Target, ribonuclease VapC47 from Acidimicrobiaceae: MIYLDTSALVKLVIDEEESVALIDWLGINADALKVTSQLAHVELIRACNRLDDTLTPFARSLLSGIGSIPITSNVLNIASDLKPYELRSLDSIHLASAISIGSSLSYFVAYDLRLCAAAGEAGFSVESPSRVD

Starting design, an 81-residue minibinder: QDIPAKRLLYRRLGDNSYLEVTVPKDGDSDRWQFVFFVFKFSKGRKPKIFEGTVSVDDDELEKLSSDELLDLALELYKKAQ

The predicted pose of the binder on its target:
Amino acid sequence: MIYLDTSALVKLVIDEEESVALIDWLGINADALKVTSQLAHVELIRACNRLDDTLTPFARSLLSGIGSIPITSNVLNIASDLKPYELRSLDSIHLASAISIGSSLSYFVAYDLRLCAAAGEAGFSVESPSRVD
Amino acid sequence: QDIPAKRLLYRRLGDNSYLEVTVPKDGDSDRWQFVFFVFKFSKGRKPKIFEGTVSVDDDELEKLSSDELLDLALELYKKAQ
């Protein structure tokens, strides 16, 4: 399975610098199932509504193809204890959701440097596909 | 606690154009409806988006690979052009 953080999901709907590289990387990994947190459903739709609400149906269709990890008491307990405590609460929920799945994840895809570092320390293979420069 | 996993497939078509296929879990057991998009990213502009849908019987969907699903969607896109 591949975990997609909200920063990755935004790049699949809105044209950003890394969008083409991310899509190409996902094309190489097409057979892997994609998962995210229930939190990402809120974050992505709110981001679309702020930037260009004509993209919201496209974003909802994208989310329909992605498995949703519920924000359980176990996820909240993991998130509360995650180091470093400088991680934003929403980022800690993303990482805690990935930890709750465990070794079934092949990749954790994110772009925030602190979240990527924390995911690497938790033992995940972290990907942030970007332009080769 | 099993997490429902769904399919999200991508294929590059060239010229910054991409095919996306979403195969959601079907609540009704006999047919799957999947949605596909052909879209093109352009810097500083809204992407151009074509949307299509296909209904596939459950036993037919089980026989299709990810590449075959992408091929089917691409064929329908090409016929619509």

The site was a largely helical surface on which target Leu12, Ile23, Leu26, Phe58 and Leu62 formed a hydrophobic patch, bordered by Asp15, Asp24, Asp31, Asp52 and the backbone around Gly65. The binder covered it with four strands and their adjoining loops. All structures, and the effect of every change on binding, were computed rather than measured. Each trial was built on and compared with the template, the best design up to that point.

## Trial 1

P4Q, T22Q and F37T altered binder loop residue Pro4, near target Gly67, and two strand residues: Thr22, hydrogen-bonded to target Ser61, and Phe37, against target Phe58 and Ser61. This variant's predicted binding was on par with the template's, and it was not adopted. Binder Gln22 hydrogen-bonded to target Ser64 and the Ser61 backbone, while Thr37 kept only target Phe58. Polar gains may have offset lost packing.

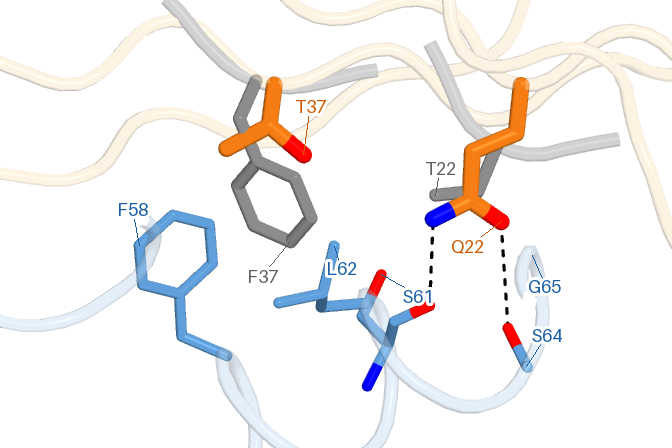
T22Q and F37T (old side chains gray, new orange) beside target Phe58, Ser61 and Ser64 (blue). Only one of the repeated predictions is pictured each time, with dashes for its possible hydrogen bonds; the discussion ignores those that don't recur across predictions.

## Trial 2

K6L replaced a loop lysine bonded to the target Ser64 backbone, while Y10F and F39L altered strand aromatics covering the hydrophobic patch. Modelled binding appeared essentially unchanged, and the template stayed. Binder Leu6 lost the hydrogen bond and Leu39 lost target Ile23. Binder Phe10 still met target Leu12, Ile23 and Leu26, suggesting that the tyrosine hydroxyl was dispensable.

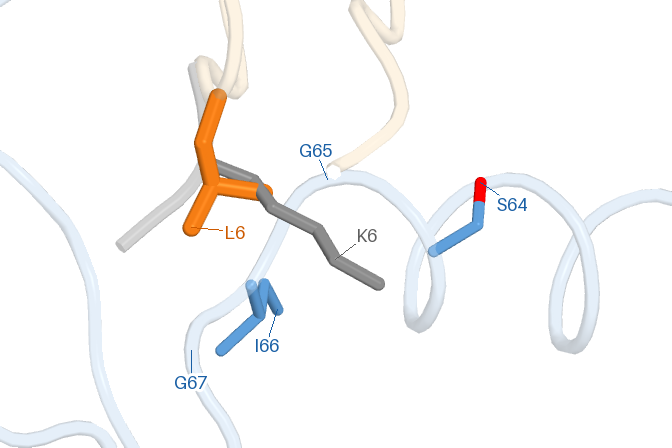
K6L beside target Ser64, Gly65 and Ile66.

## Trial 3

R7Q, R12Q and T22S changed strand residues that respectively grazed target Gly65, formed a salt bridge with Asp24 and hydrogen-bonded to Ser61. The binder was predicted to hold the target far more loosely than the template did. It could not be placed reliably, so new contacts were unknown; loss of the charge pair was one plausible cause.

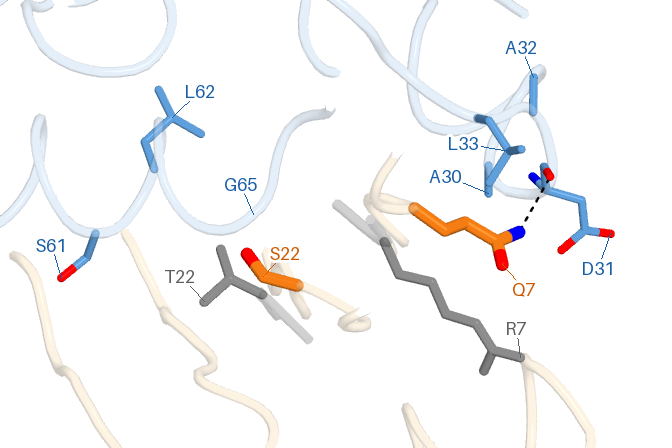
R7Q and T22S with target Ala30, Leu33, Ser61 and Gly65.

## Trial 4

E20Y replaced a second-strand glutamate resting on target Phe58, and K46Q a loop lysine paired with target Asp52. Computed affinity turned out much lower. Binder Tyr20 reached target Phe58 and Leu62, and Gln46 hydrogen-bonded to target Thr54. These additions apparently could not compensate for losing the salt bridge, the glutamate or both.

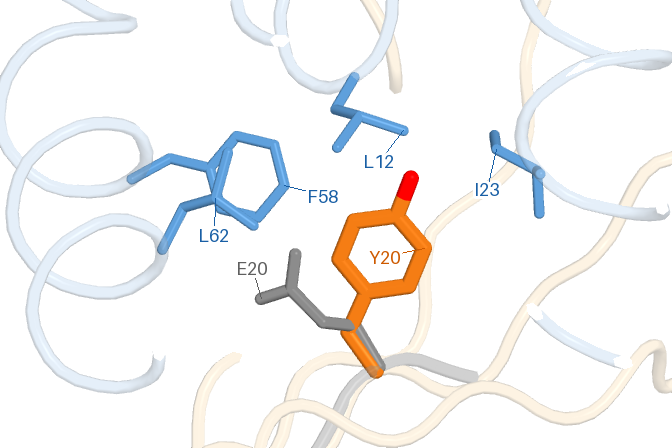
E20Y beside target Phe58 and Leu62.

## Trial 5

I3V shortened a loop residue lying loosely near target Ile69 and Ile101, Y10W enlarged the ring on the hydrophobic patch, and F41Y altered a loop ring against target Asp15, Ser19 and Ile23. This variant's predicted binding was far weaker than the template's. No dependable complex emerged, possibly because one or both aromatic sites could not accommodate a larger, more polar group.

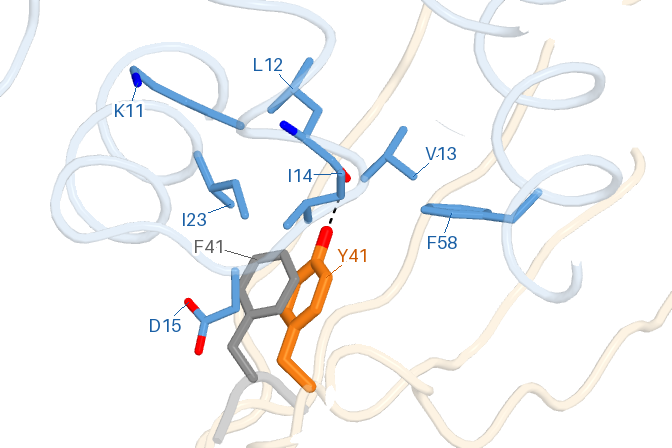
F41Y beside target Val13, Ile14, Asp15 and Ile23.

## Trial 6

E20D shortened the glutamate on target Phe58, and V35P replaced a third-strand valine that brushed target Ser61. Modelled binding appeared sharply reduced, and the binder's placement was uncertain. Proline lacks a backbone amide hydrogen and may have disrupted the sheet, although its effect was not isolated.

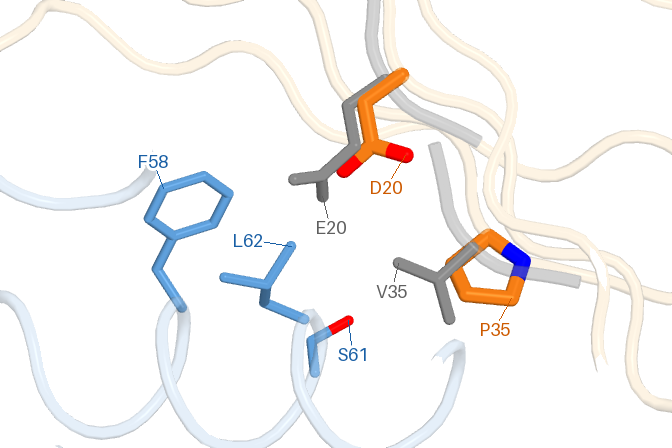
E20D and V35P with target Phe58, Ser61 and Leu62.

## Trial 7

K6F, Y10Q and S42N replaced the lysine bonded to target Ser64, the tyrosine on the hydrophobic patch and a loop serine near target Asp15. The binder was expected to hold on far more loosely than the template. With no trustworthy arrangement to inspect, a polar glutamine facing hydrophobic residues was one possible explanation.

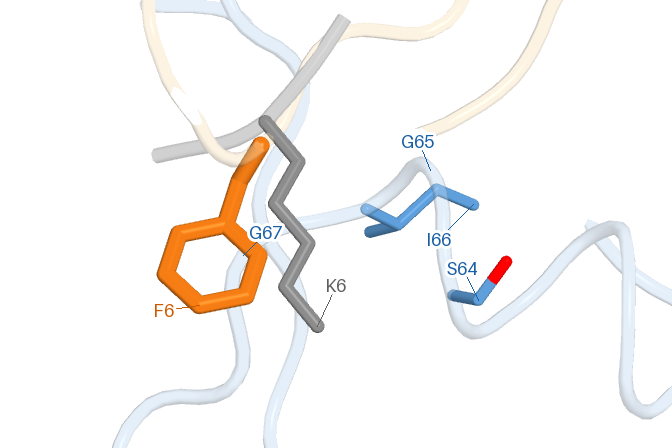
K6F beside target Ser64, Gly65, Ile66 and Gly67.

## Trial 8

I3V, in the loop near target Ile101, was combined with E20W, at the position facing target Phe58. Predicted affinity came out much lower. Binder Val3 met target Met1 and Ile101, while Trp20 exchanged target Phe58 for Leu12 and Leu62. The indole may have disturbed nearby packing, since binder Phe39 lost target Ile23.

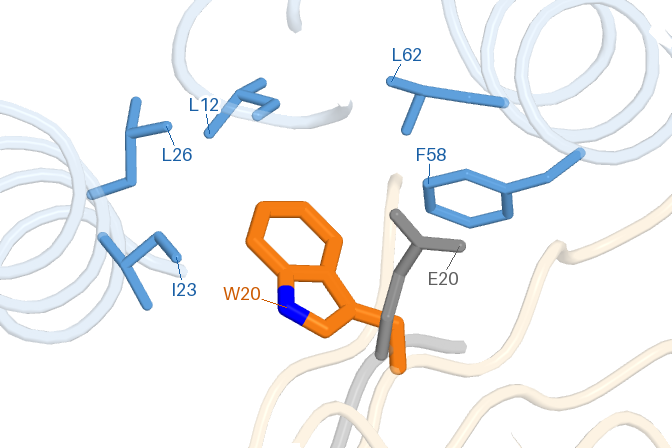
E20W among target Leu12, Ile23, Phe58 and Leu62.

## Trial 9

R7A and Y10A truncated first-strand residues, one skimming target Gly65 and the other covering target Leu12, Ile23 and Leu26. Computed binding for this variant was far weaker than for the template. Its docking was unresolved, but alanine probably could not cover the patch as an aromatic ring had.

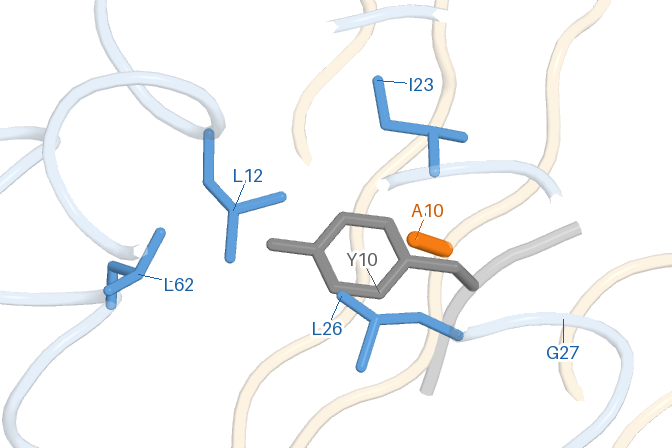
Y10A facing target Leu12, Ile23 and Leu26.

## Trial 10

A5S, R12K and S66D changed a loop alanine against target Leu33, the arginine paired with target Asp24 and a helix serine hydrogen-bonded to target Asp31. Predicted binding appeared greatly reduced, with no reliable geometry. Repulsion between binder Asp66 and target Asp31 may have contributed.

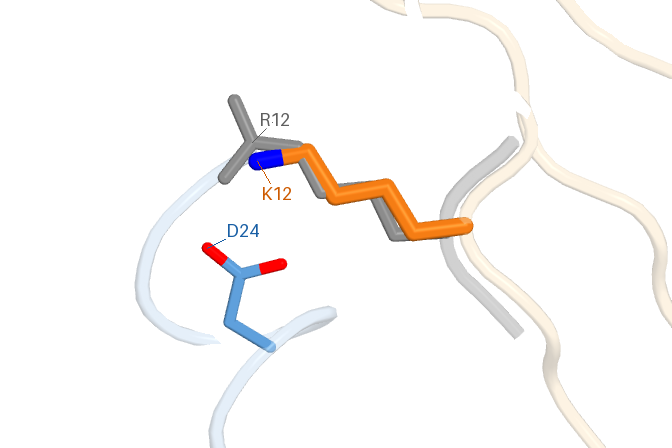
R12K beside target Asp24.

## Trial 11

K6N, Y18W and T22A replaced the lysine bonded to target Ser64, a second-strand tyrosine on target Val20 and Ile23, and the threonine bonded to target Ser61. The binder was predicted to hold on more tightly, and it became the template.

Binder Trp18 retained the packing and added a hydrogen bond to target Asp24, for which the indole nitrogen is a suitable donor. Binder Asn6 preserved the bond to target Ser64, whereas Ala22 gave up its own to Ser61. The backbone of binder Arg7 and Leu8 also bonded to that of target Gly65. Either this pairing or the indole could have accounted for the gain.

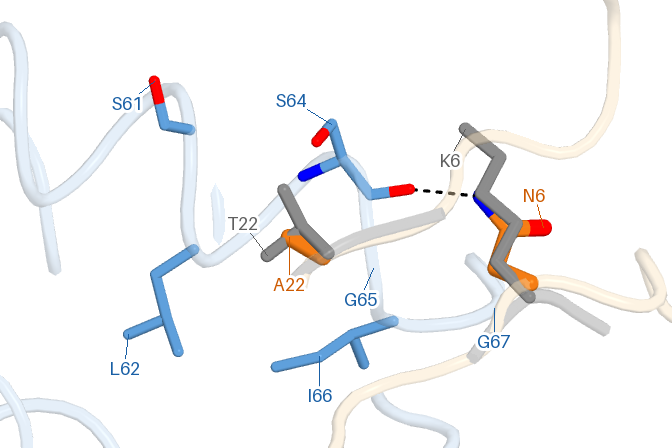
K6N and T22A with target Ser61, Ser64 and Gly65.

## Trial 12

P4E, R12K and N16T changed the proline now resting on target Gly67, the arginine paired with target Asp24 and a loop asparagine grazing target Val20. Computed affinity turned out lower. Binder Lys12 kept the salt bridge, but Glu4 and Thr16 made only glancing contacts, and binder Leu9 lost target Ala30. Reduced packing was a possible cause.

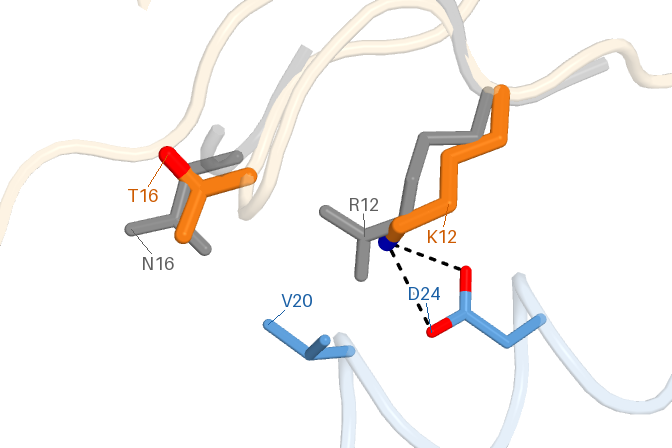
R12K and N16T with target Val20 and Asp24.

## Trial 13

I3F replaced the isoleucine now against target Met1 and Ile101, and N16R the asparagine near target Val20. This variant's predicted binding was stronger than the template's, and both changes were carried forward. Binder Arg16 formed a salt bridge with target Asp15 and lay against Val20, whereas binder Phe3 found no stable partner. The new charge pair probably helped, despite the nearby positive charge of target Arg131.

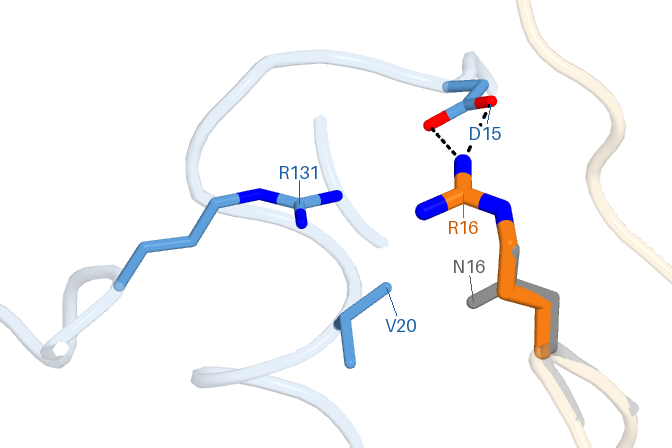
N16R with target Asp15, Val20 and Arg131.

## Trial 14

P24H altered a loop proline just reaching target Ser64, and K40R a third-strand lysine without a lasting target contact. Modelled binding appeared about the same, and neither change was kept. Binder His24 settled against target Ser64 and Arg40 remained free, while binder Asn6 lost target Ile66 and Gly67. Peripheral gains and losses may have cancelled.

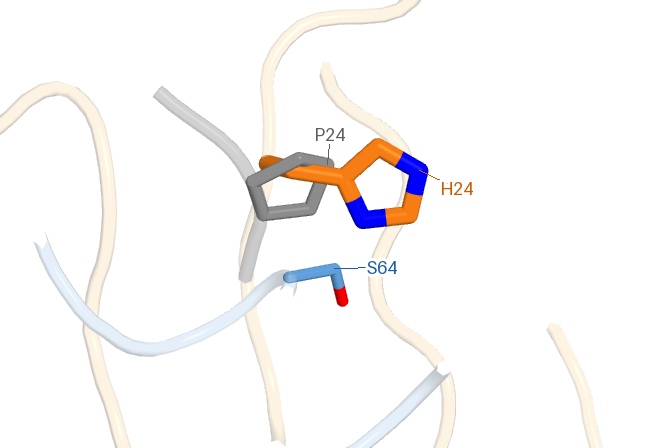
P24H beside target Ser64.

## Trial 15

F37Y, F39I and F41L changed a row of phenylalanines: the first on target Phe58 and Ser61, the second on Ile23 and Phe58, and the third on Val13, Ile14, Asp15, Ser19 and Ile23. The binder was predicted to hold on far more loosely than the template. Binder Tyr37 kept its partners, but Ile39 retained only target Phe58, and Leu41 only target Asp15. The smaller aliphatic side chains probably left hydrophobic surface uncovered.

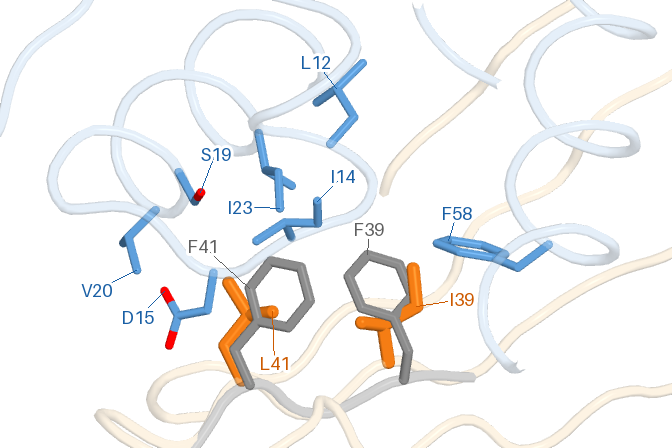
F41L and F39I with target Ile14, Asp15, Ile23 and Phe58.

## Trial 16

E20D shortened the glutamate, now only skimming target Phe58 and Leu62, and K46D reversed the charge paired with target Asp52. Predicted affinity came out lower. Binder Asp20 remained marginal, while Asp46 sat close to target Asp52, presumably turning attraction into repulsion.

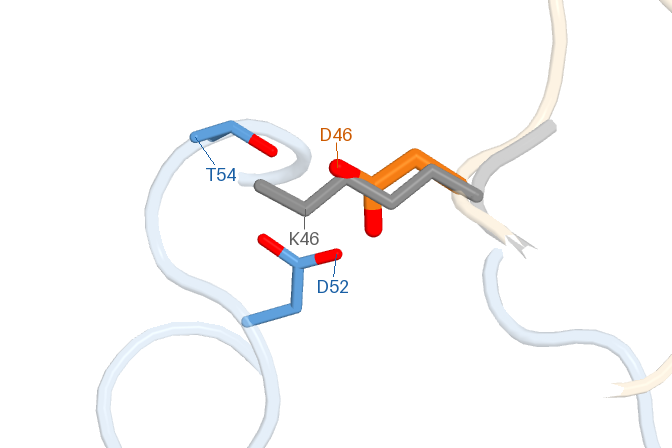
K46D beside target Asp52 and Thr54.

## Trial 17

N6F replaced the asparagine bonded to the target Ser64 backbone, and R12E the arginine paired with target Asp24. Computed binding for this variant was far weaker than for the template, and no credible complex resulted. Either change could have been responsible: a phenyl ring cannot supply that hydrogen bond, and glutamate would repel the aspartate.

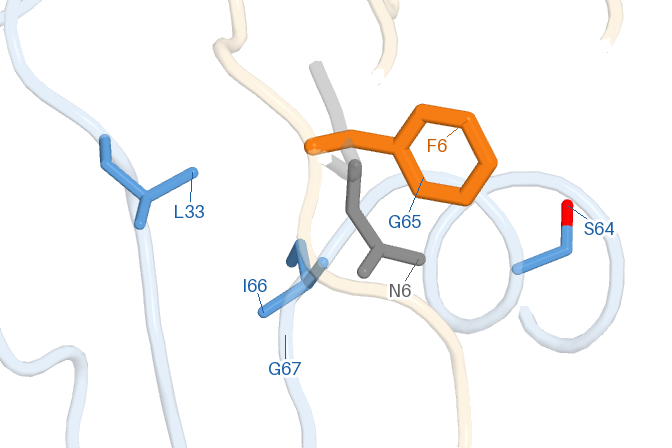
N6F beside target Leu33, Ser64, Gly65 and Ile66.

## Trial 18

L8Y enlarged a first-strand leucine that lay against target Gly65 and Ile66, with backbone bonds to Lys34 and Gly65. It came with E20V, near target Phe58, and F41M, at the ring spanning target Val13 and Ile23. Modelled binding appeared strongly reduced. The binder shifted, its Tyr8 backbone pairing with target Ala30. Binder Val20 lost contact, and Met41 no longer reached target Val13 or Ile14. The bulkier tyrosine may have displaced the strand, compounding the loss of the ring.

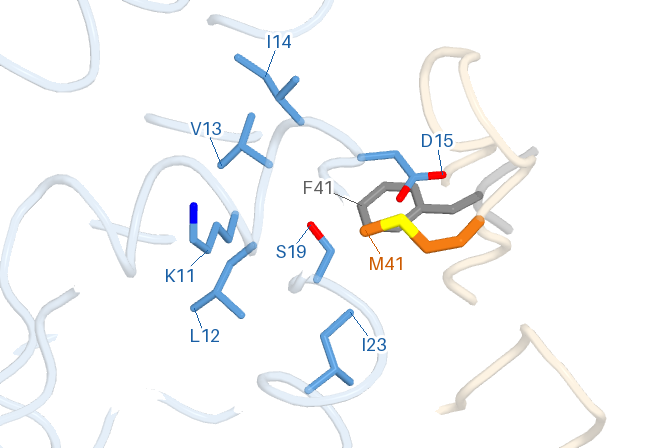
F41M with target Val13, Ile14, Asp15, Ser19 and Ile23.

## Trial 19

V35N and F37Y changed the third-strand valine near target Ser61 and the phenylalanine on target Phe58 and Ser61. Predicted affinity turned out higher, and both changes were kept. The new residues had the same partners as the old, so local contacts did not explain the gain. Farther away, binder Phe3 settled onto target Met1, Ile69 and Ile101, which may have contributed.

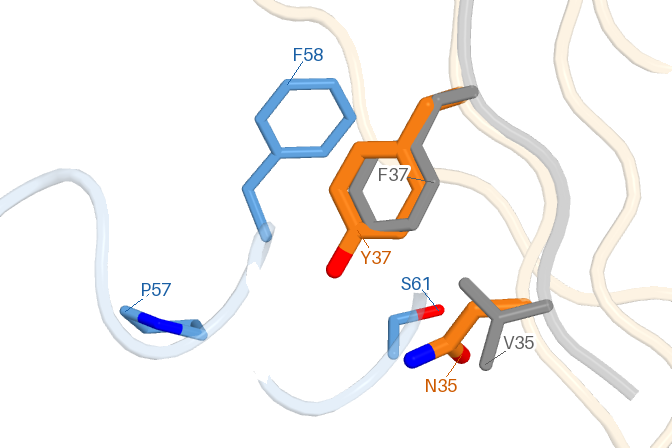
F37Y and V35N with target Pro57, Phe58 and Ser61.

## Final design and target preferences

The best design overall came from trial 19: QDFPANRLLYRRLGDRSWLEVAVPKDGDSDRWQFNFYVFKFSKGRKPKIFEGTVSVDDDELEKLSSDELLDLALELYKKAQ

It carried I3F, K6N, N16R, Y18W, T22A, V35N and F37Y. Its predicted binding was far stronger than that of the starting design, and its interface was modelled with confidence.

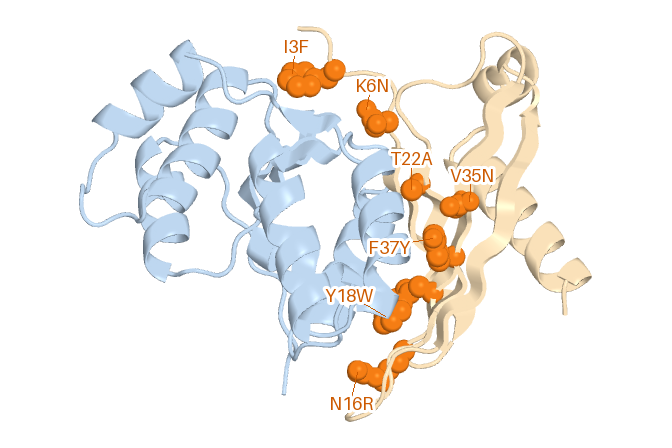
The final complex, with the target pale blue, the binder pale orange and side chains differing from the start as orange spheres.

Because changes always came in groups, preferences at single positions remained inferences. The predictions favored an aromatic binder face over target Ile23, Phe58 and their neighbors: tyrosine or phenylalanine at positions 10 and 37, tryptophan at 18, and phenylalanine at 39 and 41. Around this face they favored positive charge, with binder Arg12, Arg16 and Lys46 meeting target Asp24, Asp15 and Asp52, respectively, and a neutral donor, binder Ser66, opposite target Asp31. Near target Ser64 to Ile66, they favored a compact hydrogen-bonding residue at binder position 6 and leucine at 8.

The predictions disfavored designs with acidic residues opposite the target's aspartates, proline in the third strand, or aromatics at binder positions 6, 8 or 20. Designs with alanine, glutamine or tryptophan at binder position 10 also fared worse, as did every design that replaced binder Arg12, Glu20, Phe41 or Lys46.